The target is a phage tail assembly chaperone from Weissella: MNIKVEQLAKKPFEVKGSVKNLKKTYIFQKEMAQMETLTEDNQGIEVFDAMADMIEKLIDYIDTMLHLTDKQREALEDLEQQEVINIAQYIAMKIMGMDDADIKKALSGEEESDEGLVTPEAE

The starting binder is a nanobody (VHH): QVQLQESGGGLVQAGGSLRLSCAASGSIFSAFFITWYRQAPGKQREWVATMAPGGGTDYASSVEGRFTLSRDNAKNTVYLQMNSLKPEDTAVYYCNLKMLFTSYWGQGTQVTVSS

Predicted structure:
């Protein structure tokens, strides 16, 4: 399948809808859910550790799934956190079998416009 | 935007059965983890059961053997069959669809089990 991440490359990334990539996506979703639980159940320093681990896992997931070059990984690390989250979310939805129309519908209440560089934030 | 509709709640005698339904708009249902939670008044929300996109299911120990998840992909609906109901099962039951940071909740359906 083709995954467009314009922040990292002009051409789409070719990613297989393989069982291997599906398993990586399940594991990633499980890890994020576990970190979300830690932030709800814990206080102080443990919340910061969970947040840092989450950011690292987001970057690692995107890098692994797209097979990023060192330059592309560095570009990813320079993006705002919300952009990194959105990229990971999009990749996961594609791997789980959603097409771009379904993904756009699922995310439409949150943000995002292809035509405009900026859409007013929903928050 | 995905919208969820829970239904099937109500009043039932202890030992009875109910079947809850969670229906989603759109064609994304099969890609999400589908989880039922419940919340009794004054208590924290409790995990009940989860169905993975591939159909695998897992249950809280308090309901295992009594509750069964099933799915109708043609109708984009998940069912929670609740048998051998106990007064402790009294709660508002919520359906959740989740994939990573995207999560949708229904409004909840009340289940009341009288002794």
């Amino acid at each position: 399948m083709n995954i467009k991440v314009e922040q990292l490359a002009k051409k789409p990334f070719e990613v297989k809808g393989s069982v291997k990539n599906l398993k990586k996506t399940y594991i990633f979703q499980k890890e994020m859910a576990q970190m979300e639980t830690l932030t709800e159940d814990n206080q102080g320093i443990e919340v910061f550790d969970a947040m840092a681990d989450m950011i690292e896992k987001l970057i690692d997931y995107i890098d692994t799934m797209l097979h990023l070059t060192d330059k592309q990984r560095e570009a990813l690390e320079d993006l705002e956190q919300q952009e990194v989250i959105n990229i990971a979310q999009y990749i996961a939805m594609k791997i789980m079998g959603m097409d771009d129309a379904d993904i756009k519908k699922a995310l439409s209440g949150e943000e995002e416009s292809d035509e405009g560089l900026v859409t007013p934030e929903a928050e | 935007q995905v919208q969820l509709q829970e239904s099937g709640g109500g009043l039932v005698q202890a030992g009875g059965s109910l079947r809850l339904s969670c229906a989603a708009s759109g064609s994304i249902f099969s890609a999400f983890f589908i989880t039922w939670y419940r919340q009794a008044p004054g208590k924290q929300r409790e995990w009940v059961a989860t169905m993975a996109p591939g159909g695998g299911t897992d249950y809280a120990s308090s309901v295992e053997g009594r509750f069964t998840l099933s799915r109708d992909n043609a109708k984009n609906t998940v069912y929670l069959q609740m048998n051998s109901l106990k007064p402790e099962d009294t709660a508002v039951y919520y359906c959740n669809l989740k994939m990573l940071f995207t999560s949708y909740w229904g409004q909840g359906t009340q289940v009341t089990v009288s002794s």

The site is mostly helical and rich in methionine. The nanobody's CDR3 lies against target M32, I85, Q89, A92 and M93 and forms a salt bridge with E36. CDR1 covers target M96, M98 and D102, while CDR2 reaches target Y26. Residues are numbered sequentially along each chain, not by an antibody scheme.

Plausible as they are, the structures and binding effects described here are computed, not measured. Each round mutates the running best, initially the starting binder, and is judged against it.

## Round 1: S27K, I28A, M99H

In CDR1, S27 hydrogen-bonds to target D102 and I28 rests on target M98 and D102. In CDR3, M99 lies against target A92, M93 and M96, its backbone bonded to Q89. The predicted effect is negative, and the complex cannot be modelled with confidence. Polar histidine may suit that greasy patch poorly, but any of the mutations could be responsible.

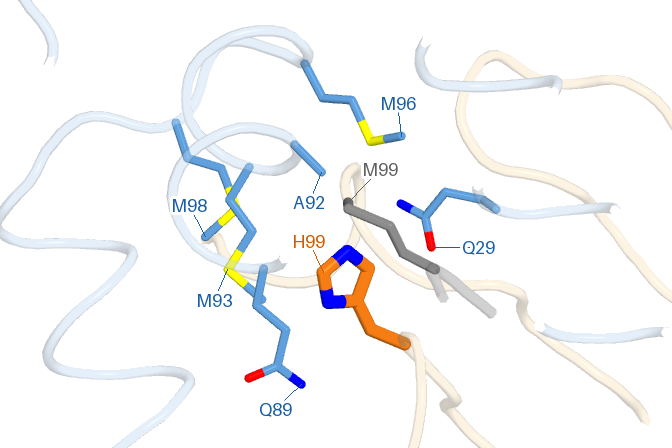
Binder M99H, with the old side chain in gray, the new one in orange, and target residues including A92, M93 and M96 in blue. Dashes in these pictures mark polar contacts in a single prediction; the description keeps to bonds found in a majority of the models.

## Round 2: T102I

T102 in CDR3 hydrogen-bonds to target Q89 through side chain and backbone, and touches target M93. With isoleucine here, predicted affinity rises, and T102I is carried forward. The new residue gives up those bonds and packs against target Q89, M93 and L107, while binder F101 loses contact with target M54. Nonpolar packing seems worth more here than hydrogen bonding.

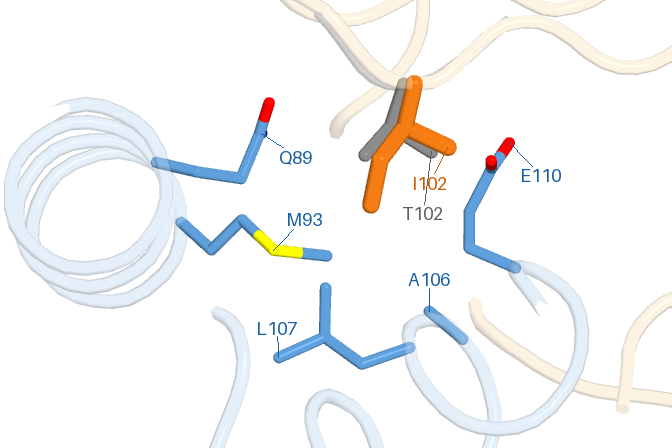
Binder T102I beside target Q89, M93 and L107.

## Round 3: F33Y, K98N

F33 in CDR1 only grazes target Q29, and K98 in CDR3 makes the salt bridge with target E36. The pair is predicted to be harmless but no help, so the running best stays. Y33 settles against Q29, whereas N98 loses the salt bridge, and binder M99 and L100 lose backbone hydrogen bonds. Gains and losses may cancel.

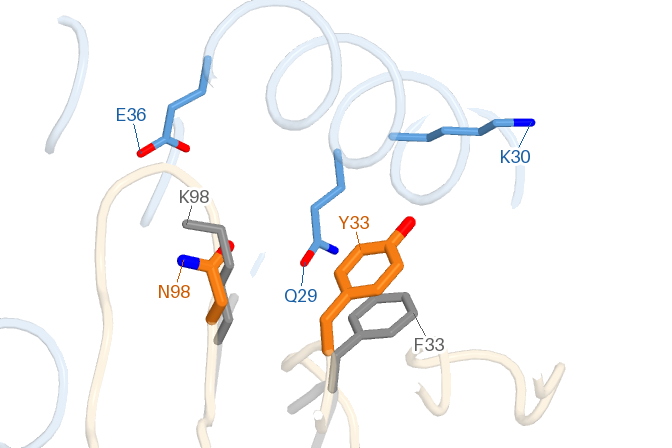
Binder F33Y and K98N with target Q29, K30 and E36.

## Round 4: G54M

G54 in CDR2 makes only faint contact with target Y26. Predicted affinity is essentially unchanged, and the mutation is not kept. The methionine does lie against Y26, and binder Y104 gains packing with target A106, which shows that added contact need not improve a design.

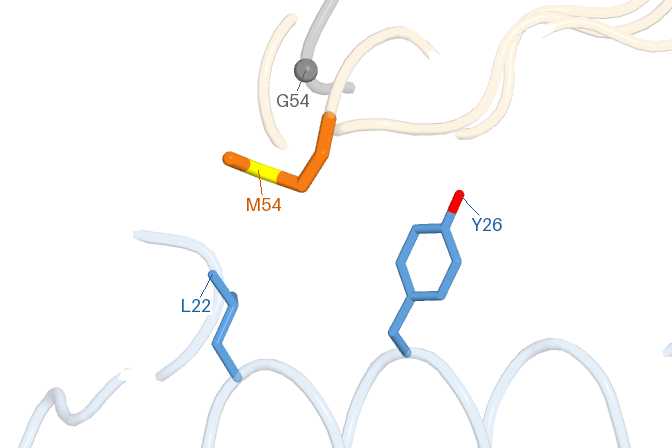
Binder G54M near target L22 and Y26.

## Round 5: P53V, F101L

P53 in CDR2 touches target M96. F101 in CDR3 sits among target M32, L58 and I85, with a backbone hydrogen bond to Q89. The calculation strongly disfavors the pair and yields no reliable binding mode. Leucine may underfill the space the ring occupies, or CDR2 may need proline's rigidity.

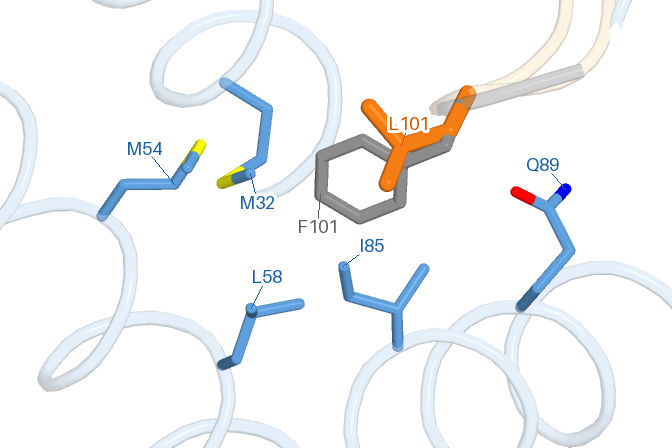
Binder F101L among target M32, M54, L58 and I85.

## Round 6: K98I, F101L

F101L again alters the residue facing target M32, L58 and I85, now alongside removal of the lysine paired with target E36. Predicted affinity falls steeply, and the binder's placement is uncertain. Since round 3 tolerates losing the salt bridge, suspicion rests on F101L, although it is not tested alone.

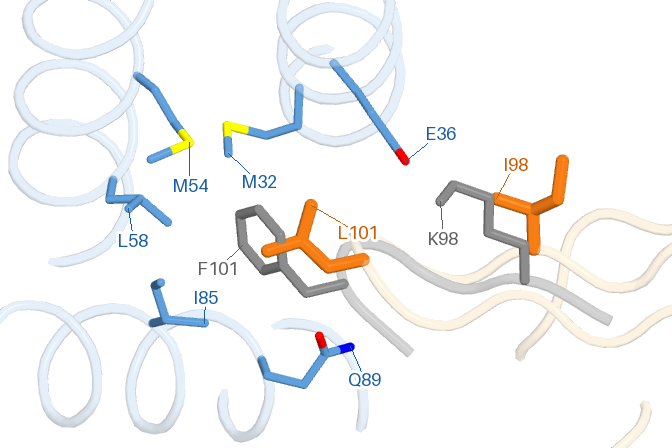
Binder F101L and K98I with target M32, E36, L58 and I85.

## Round 7: S27K, A31T, F101M

In the running best, S27 brushes target D102, A31 in CDR1 lies on target M96 and M98, and F101 occupies its hydrophobic pocket. The combination is predicted to be harmful. K27 gains a hydrogen bond to the backbone of target G97 and T31 keeps alanine's partners, but M101 packs only against target I85, losing M32 and L58. A less well filled pocket is a likely contributor.

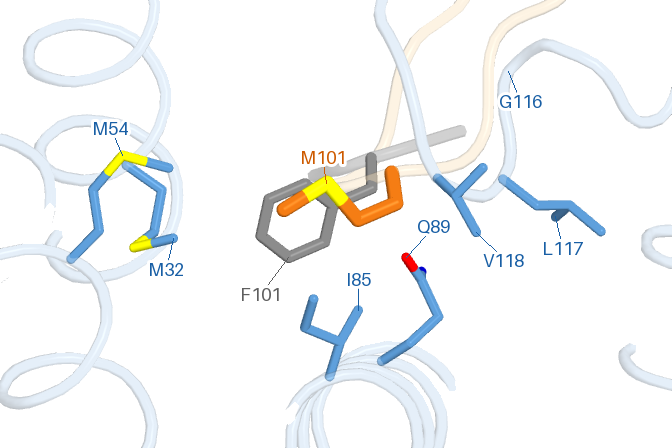
Binder F101M with target M32, M54, I85 and Q89.

## Round 8: M99Y, L100T, I102F

These mutations all fall in CDR3. M99 contacts target A92, M93 and M96; L100 nestles among target F28, Q29, M32, Q89 and A92; and I102 meets target Q89, M93 and L107. The predicted effect is strongly negative, with no trustworthy structure to inspect. One possible cause is putting small, polar threonine at so enclosed a position.

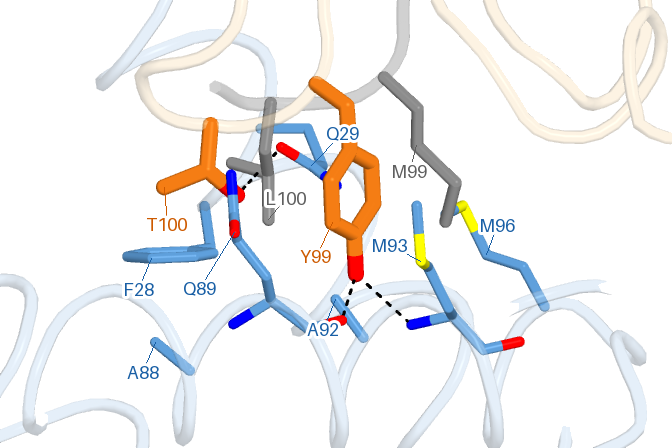
Binder M99Y and L100T with target F28, Q29, Q89, A92 and M93.

## Round 9: S30F, F33Y, K98N

S30 in CDR1 has no lasting contact with the target, F33 grazes target Q29, and K98 pairs with target E36. The calculation favors this set, which joins the running best. F30 spreads over target M96, G97 and M98, Y33 leans on Q29, and the salt bridge goes. Because the other two mutations are neutral together in round 3, the gain points to S30F, probably through covering more nonpolar surface.

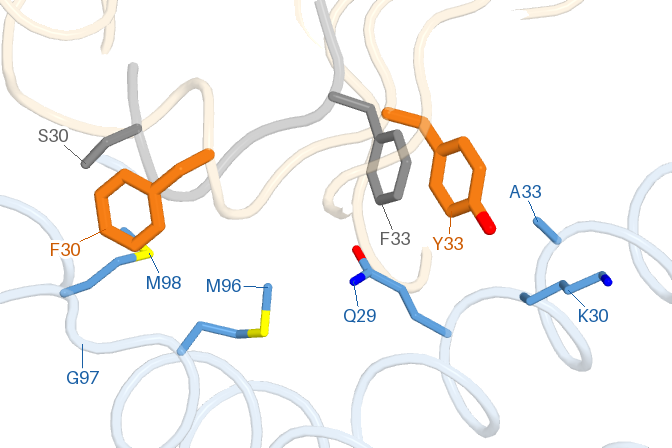
Binder F33Y and S30F with target Q29, K30, M96, G97 and M98.

## Round 10: A31Q

Binder A31 tucks against target M96 and M98, and its backbone bonds to target Q29. This single mutation is predicted to be very harmful. Glutamine hydrogen-bonds to target Y26 and the M96 backbone, yet binder residues 30, 31 and 32 all lose contact with target M98. The longer side chain apparently pries CDR1 off that patch.

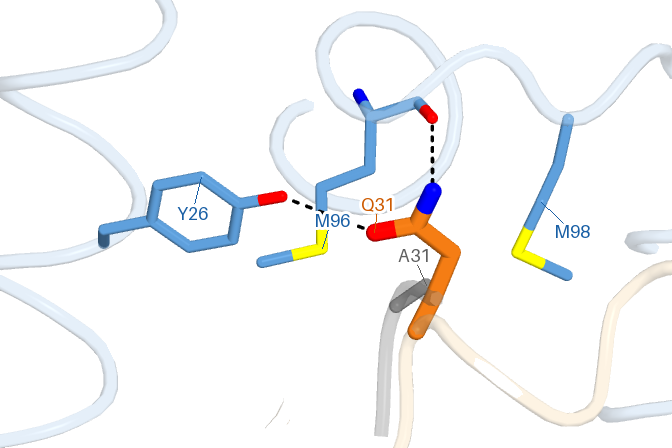
Binder A31Q next to target Y26, M96 and M98.

## Round 11: P53A, N98T, F101M

P53 now rests on target Y26, N98 skims target Q29 and E36, and F101 contacts target M32, E36, M54 and I85. Predicted affinity falls sharply, and no dependable model of the complex emerges. As in round 5, the proline and the ring go together, so their roles cannot be separated.

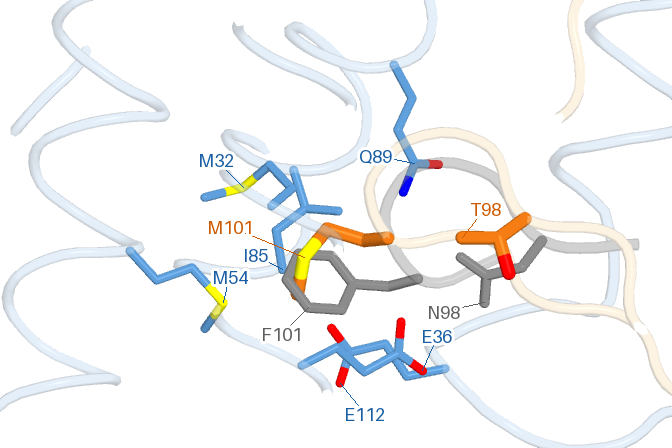
Binder F101M and N98T with target M32, E36, M54 and I85.

## Round 12: S27N, G54A

The backbone of binder S27 hydrogen-bonds to target D102, and G54 hardly reaches target Y26. The predicted effect is positive, and both mutations are kept. N27 preserves the backbone bond, while alanine's methyl group meets Y26. That packing might help, but methionine also makes it in round 4 without benefit, so the contacts do not fully explain the gain.

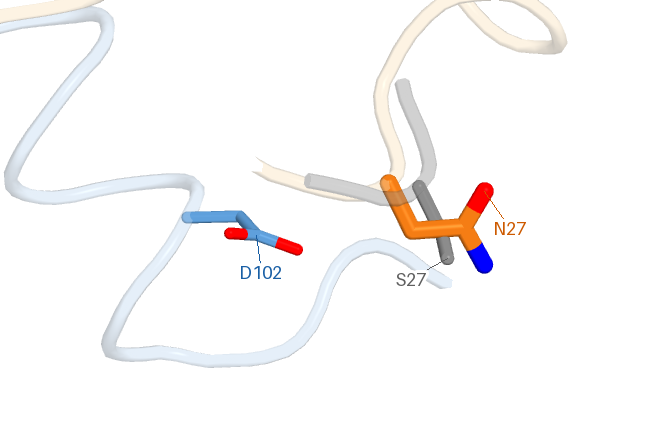
Binder S27N beside target D102.

## Round 13: F29L, M99F

Binder F29 in CDR1 makes no persistent contact, while M99 lies against target Q29, A92 and M93. The pair is predicted to be helpful and enters the running best. L29 also stays off the target, but F99 keeps methionine's partners and adds target M96. Nearby, binder N98 gains a hydrogen bond to target E36, and F101 regains target L58. The ring plausibly fills this patch better, though F29L could contribute by shaping CDR1.

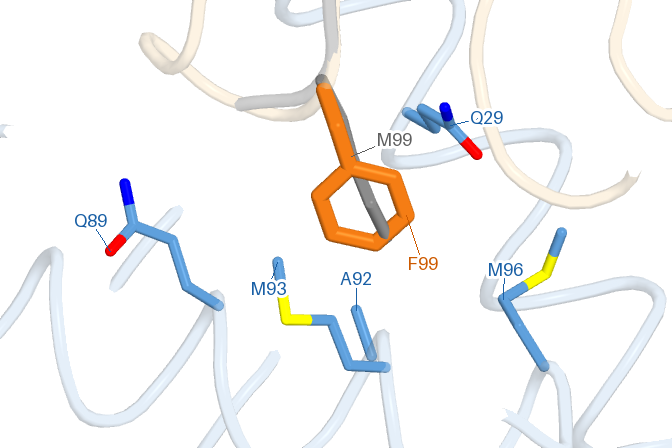
Binder M99F among target Q29, A92, M93 and M96.

## Round 14: I102T

Binder I102, which at this stage packs only against target Q89, reverts to threonine. The calculation disfavors the reversal, so isoleucine stays. Threonine restores a hydrogen bond to Q89, but as round 2 suggests, that bond may not repay the cost of taking polar groups out of water.

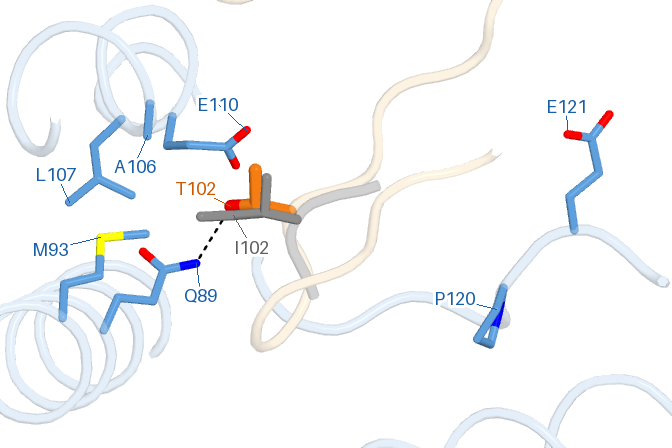
Binder I102T near target Q89, M93 and L107.

## Round 15: Y33F, S103A

Binder Y33 lies along target Q29 and K30, and S103 in CDR3 has no regular partner on the target. Predicted affinity falls. F33 keeps the same packing, but hydrogen bonds vanish from binder A31 to target Q29 and from binder N98 and F101 to target E36. Either missing hydroxyl might help hold the loops in position.

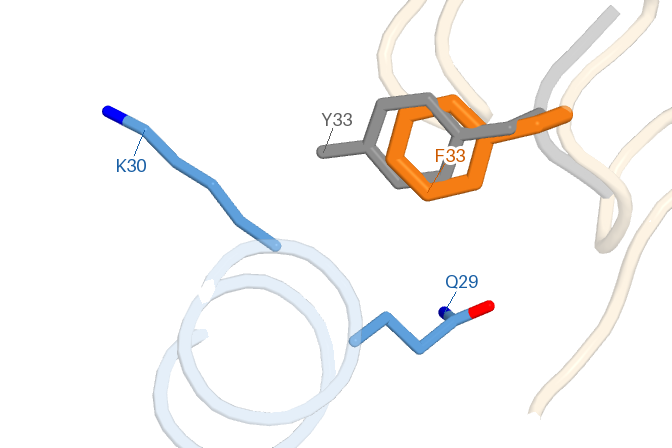
Binder Y33F against target Q29 and K30.

## Round 16: P53G, F99S, Y104G

P53 contacts target Y26 and M96, F99 covers the patch around target A92 and M93, and Y104 in CDR3 hydrogen-bonds to the backbone of target A106. These mutations are predicted to be severely harmful, and the binder cannot be placed reliably. Stripping side chains while adding flexible glycines probably costs both packing and loop shape.

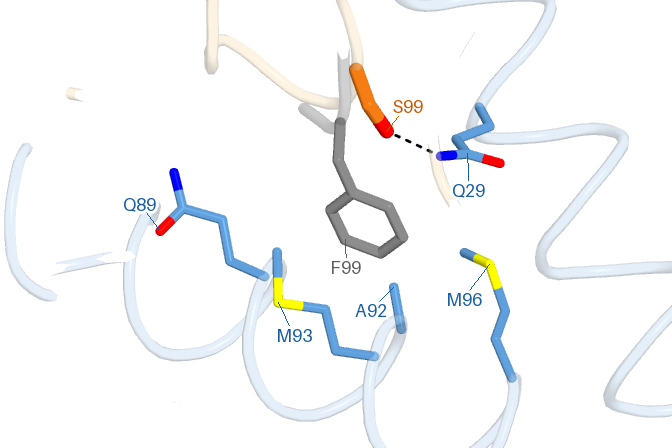
Binder F99S with target Q29, A92, M93 and M96.

## Round 17: F99L, I102F

Binder F99 touches target Q29, A92, M93 and M96, while I102 rests on target Q89. The predicted effect is large and negative, and the binding geometry is left uncertain. Leucine may cover too little, or phenylalanine may crowd position 102. Round 8 also includes I102F, but neither round isolates it.

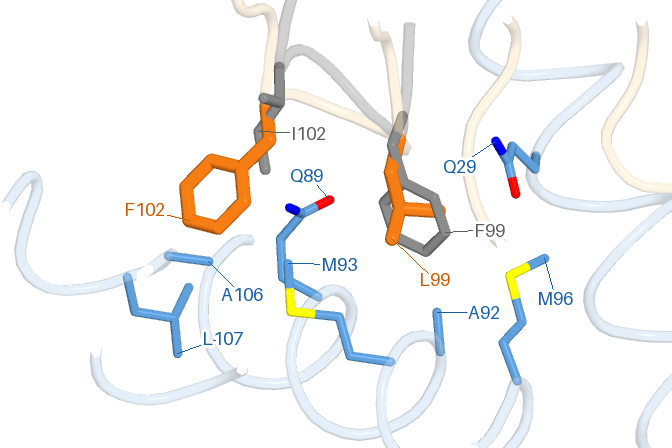
Binder F99L and I102F with target Q89, A92, M93, M96 and L107.

## Round 18: G26Q, P53Y

Binder G26 in CDR1 lightly brushes target D102 and K105, and P53 sits against target Y26 and M96. The pair is heavily disfavored by the calculation. Q26 bonds to the D102 backbone and touches K105, and Y53 keeps proline's partners. However, binder N27 and I28 lose their hold on D102, and framework V2 leaves K105, suggesting that the added bulk displaces this edge of the interface.

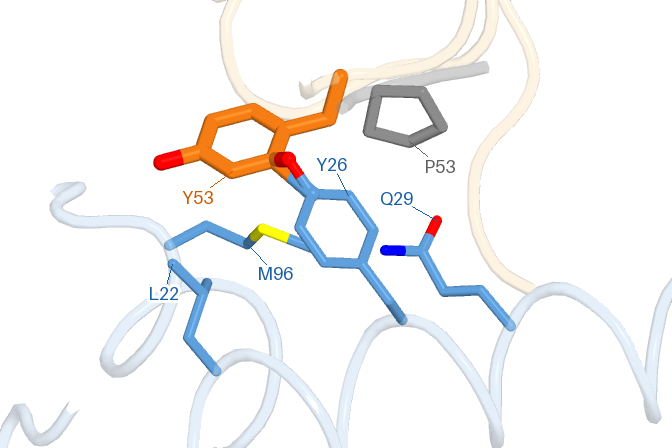
Binder P53Y with target L22, Y26, Q29 and M96.

## Round 19: N27L, P53R, F101Y

N27 bonds through its backbone to target D102, and P53 meets target Y26 and M96. F101 sits among target M32, M54, L58 and I85, with its backbone bonded to E36. Predicted affinity falls a long way, and no convincing complex results. A hydroxyl in the greasy pocket or a long, charged residue in place of proline could each be at fault.

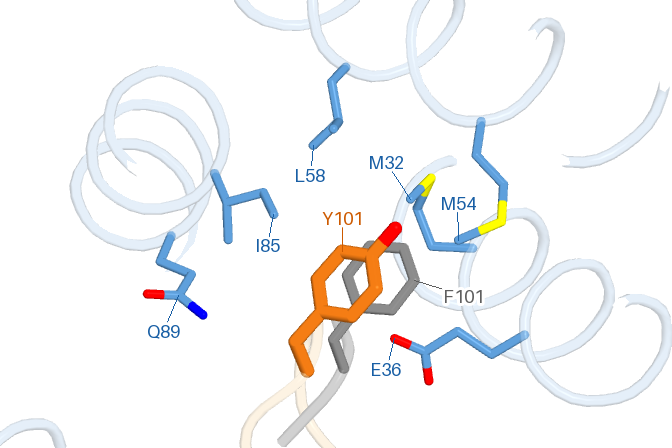
Binder F101Y among target M32, E36, M54, L58 and I85.

## The resulting design

The overall best is the design from round 13, which the calculation favors strongly over the start and models with a confident interface. It carries S27N, F29L, S30F, F33Y, G54A, K98N, M99F and T102I.

Its sequence is: QVQLQESGGGLVQAGGSLRLSCAASGNILFAFYITWYRQAPGKQREWVATMAPAGGTDYASSVEGRFTLSRDNAKNTVYLQMNSLKPEDTAVYYCNLNFLFISYWGQGTQVTVSS

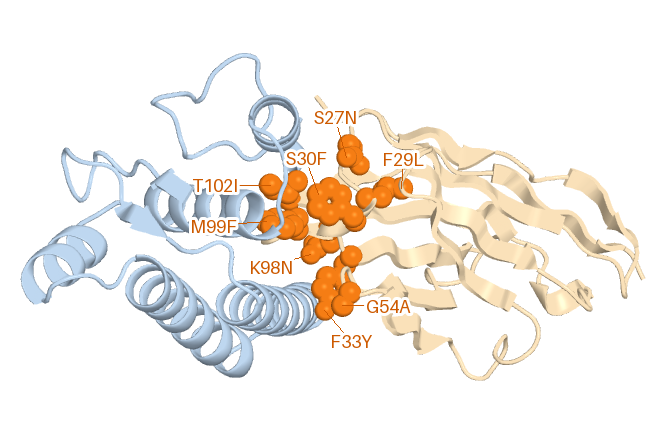
The whole final complex, with the target in pale blue, the binder in pale orange and the side chains that differ from the start as orange spheres.

## What this target wants

The predictions favor a hydrophobic CDR3 stretch laid across the target's helices. Binder F99 covers target A92, M93 and M96; L100 meets target F28 and M32; F101 fills the pocket by target M54, L58 and I85; and position 102 prefers isoleucine to threonine against target Q89. In CDR1, they favor an aromatic residue at 30 beside a small one at 31, both near target M98.

Around this core, the favored design has Y33 on target Q29 and K30, and P53 and A54 on target Y26. The salt bridge to target E36 appears dispensable, with binder N98 offering a hydrogen bond instead.

The predictions argue against a long polar residue at binder position 31, and against trading nonpolar packing for hydrogen bonds. They also disfavor every variant that replaces P53, L100 or F101, puts phenylalanine at 102, or has anything but methionine or phenylalanine at 99. Those changes always come with other mutations, so their individual costs are uncertain, but they are the ones to treat with most caution.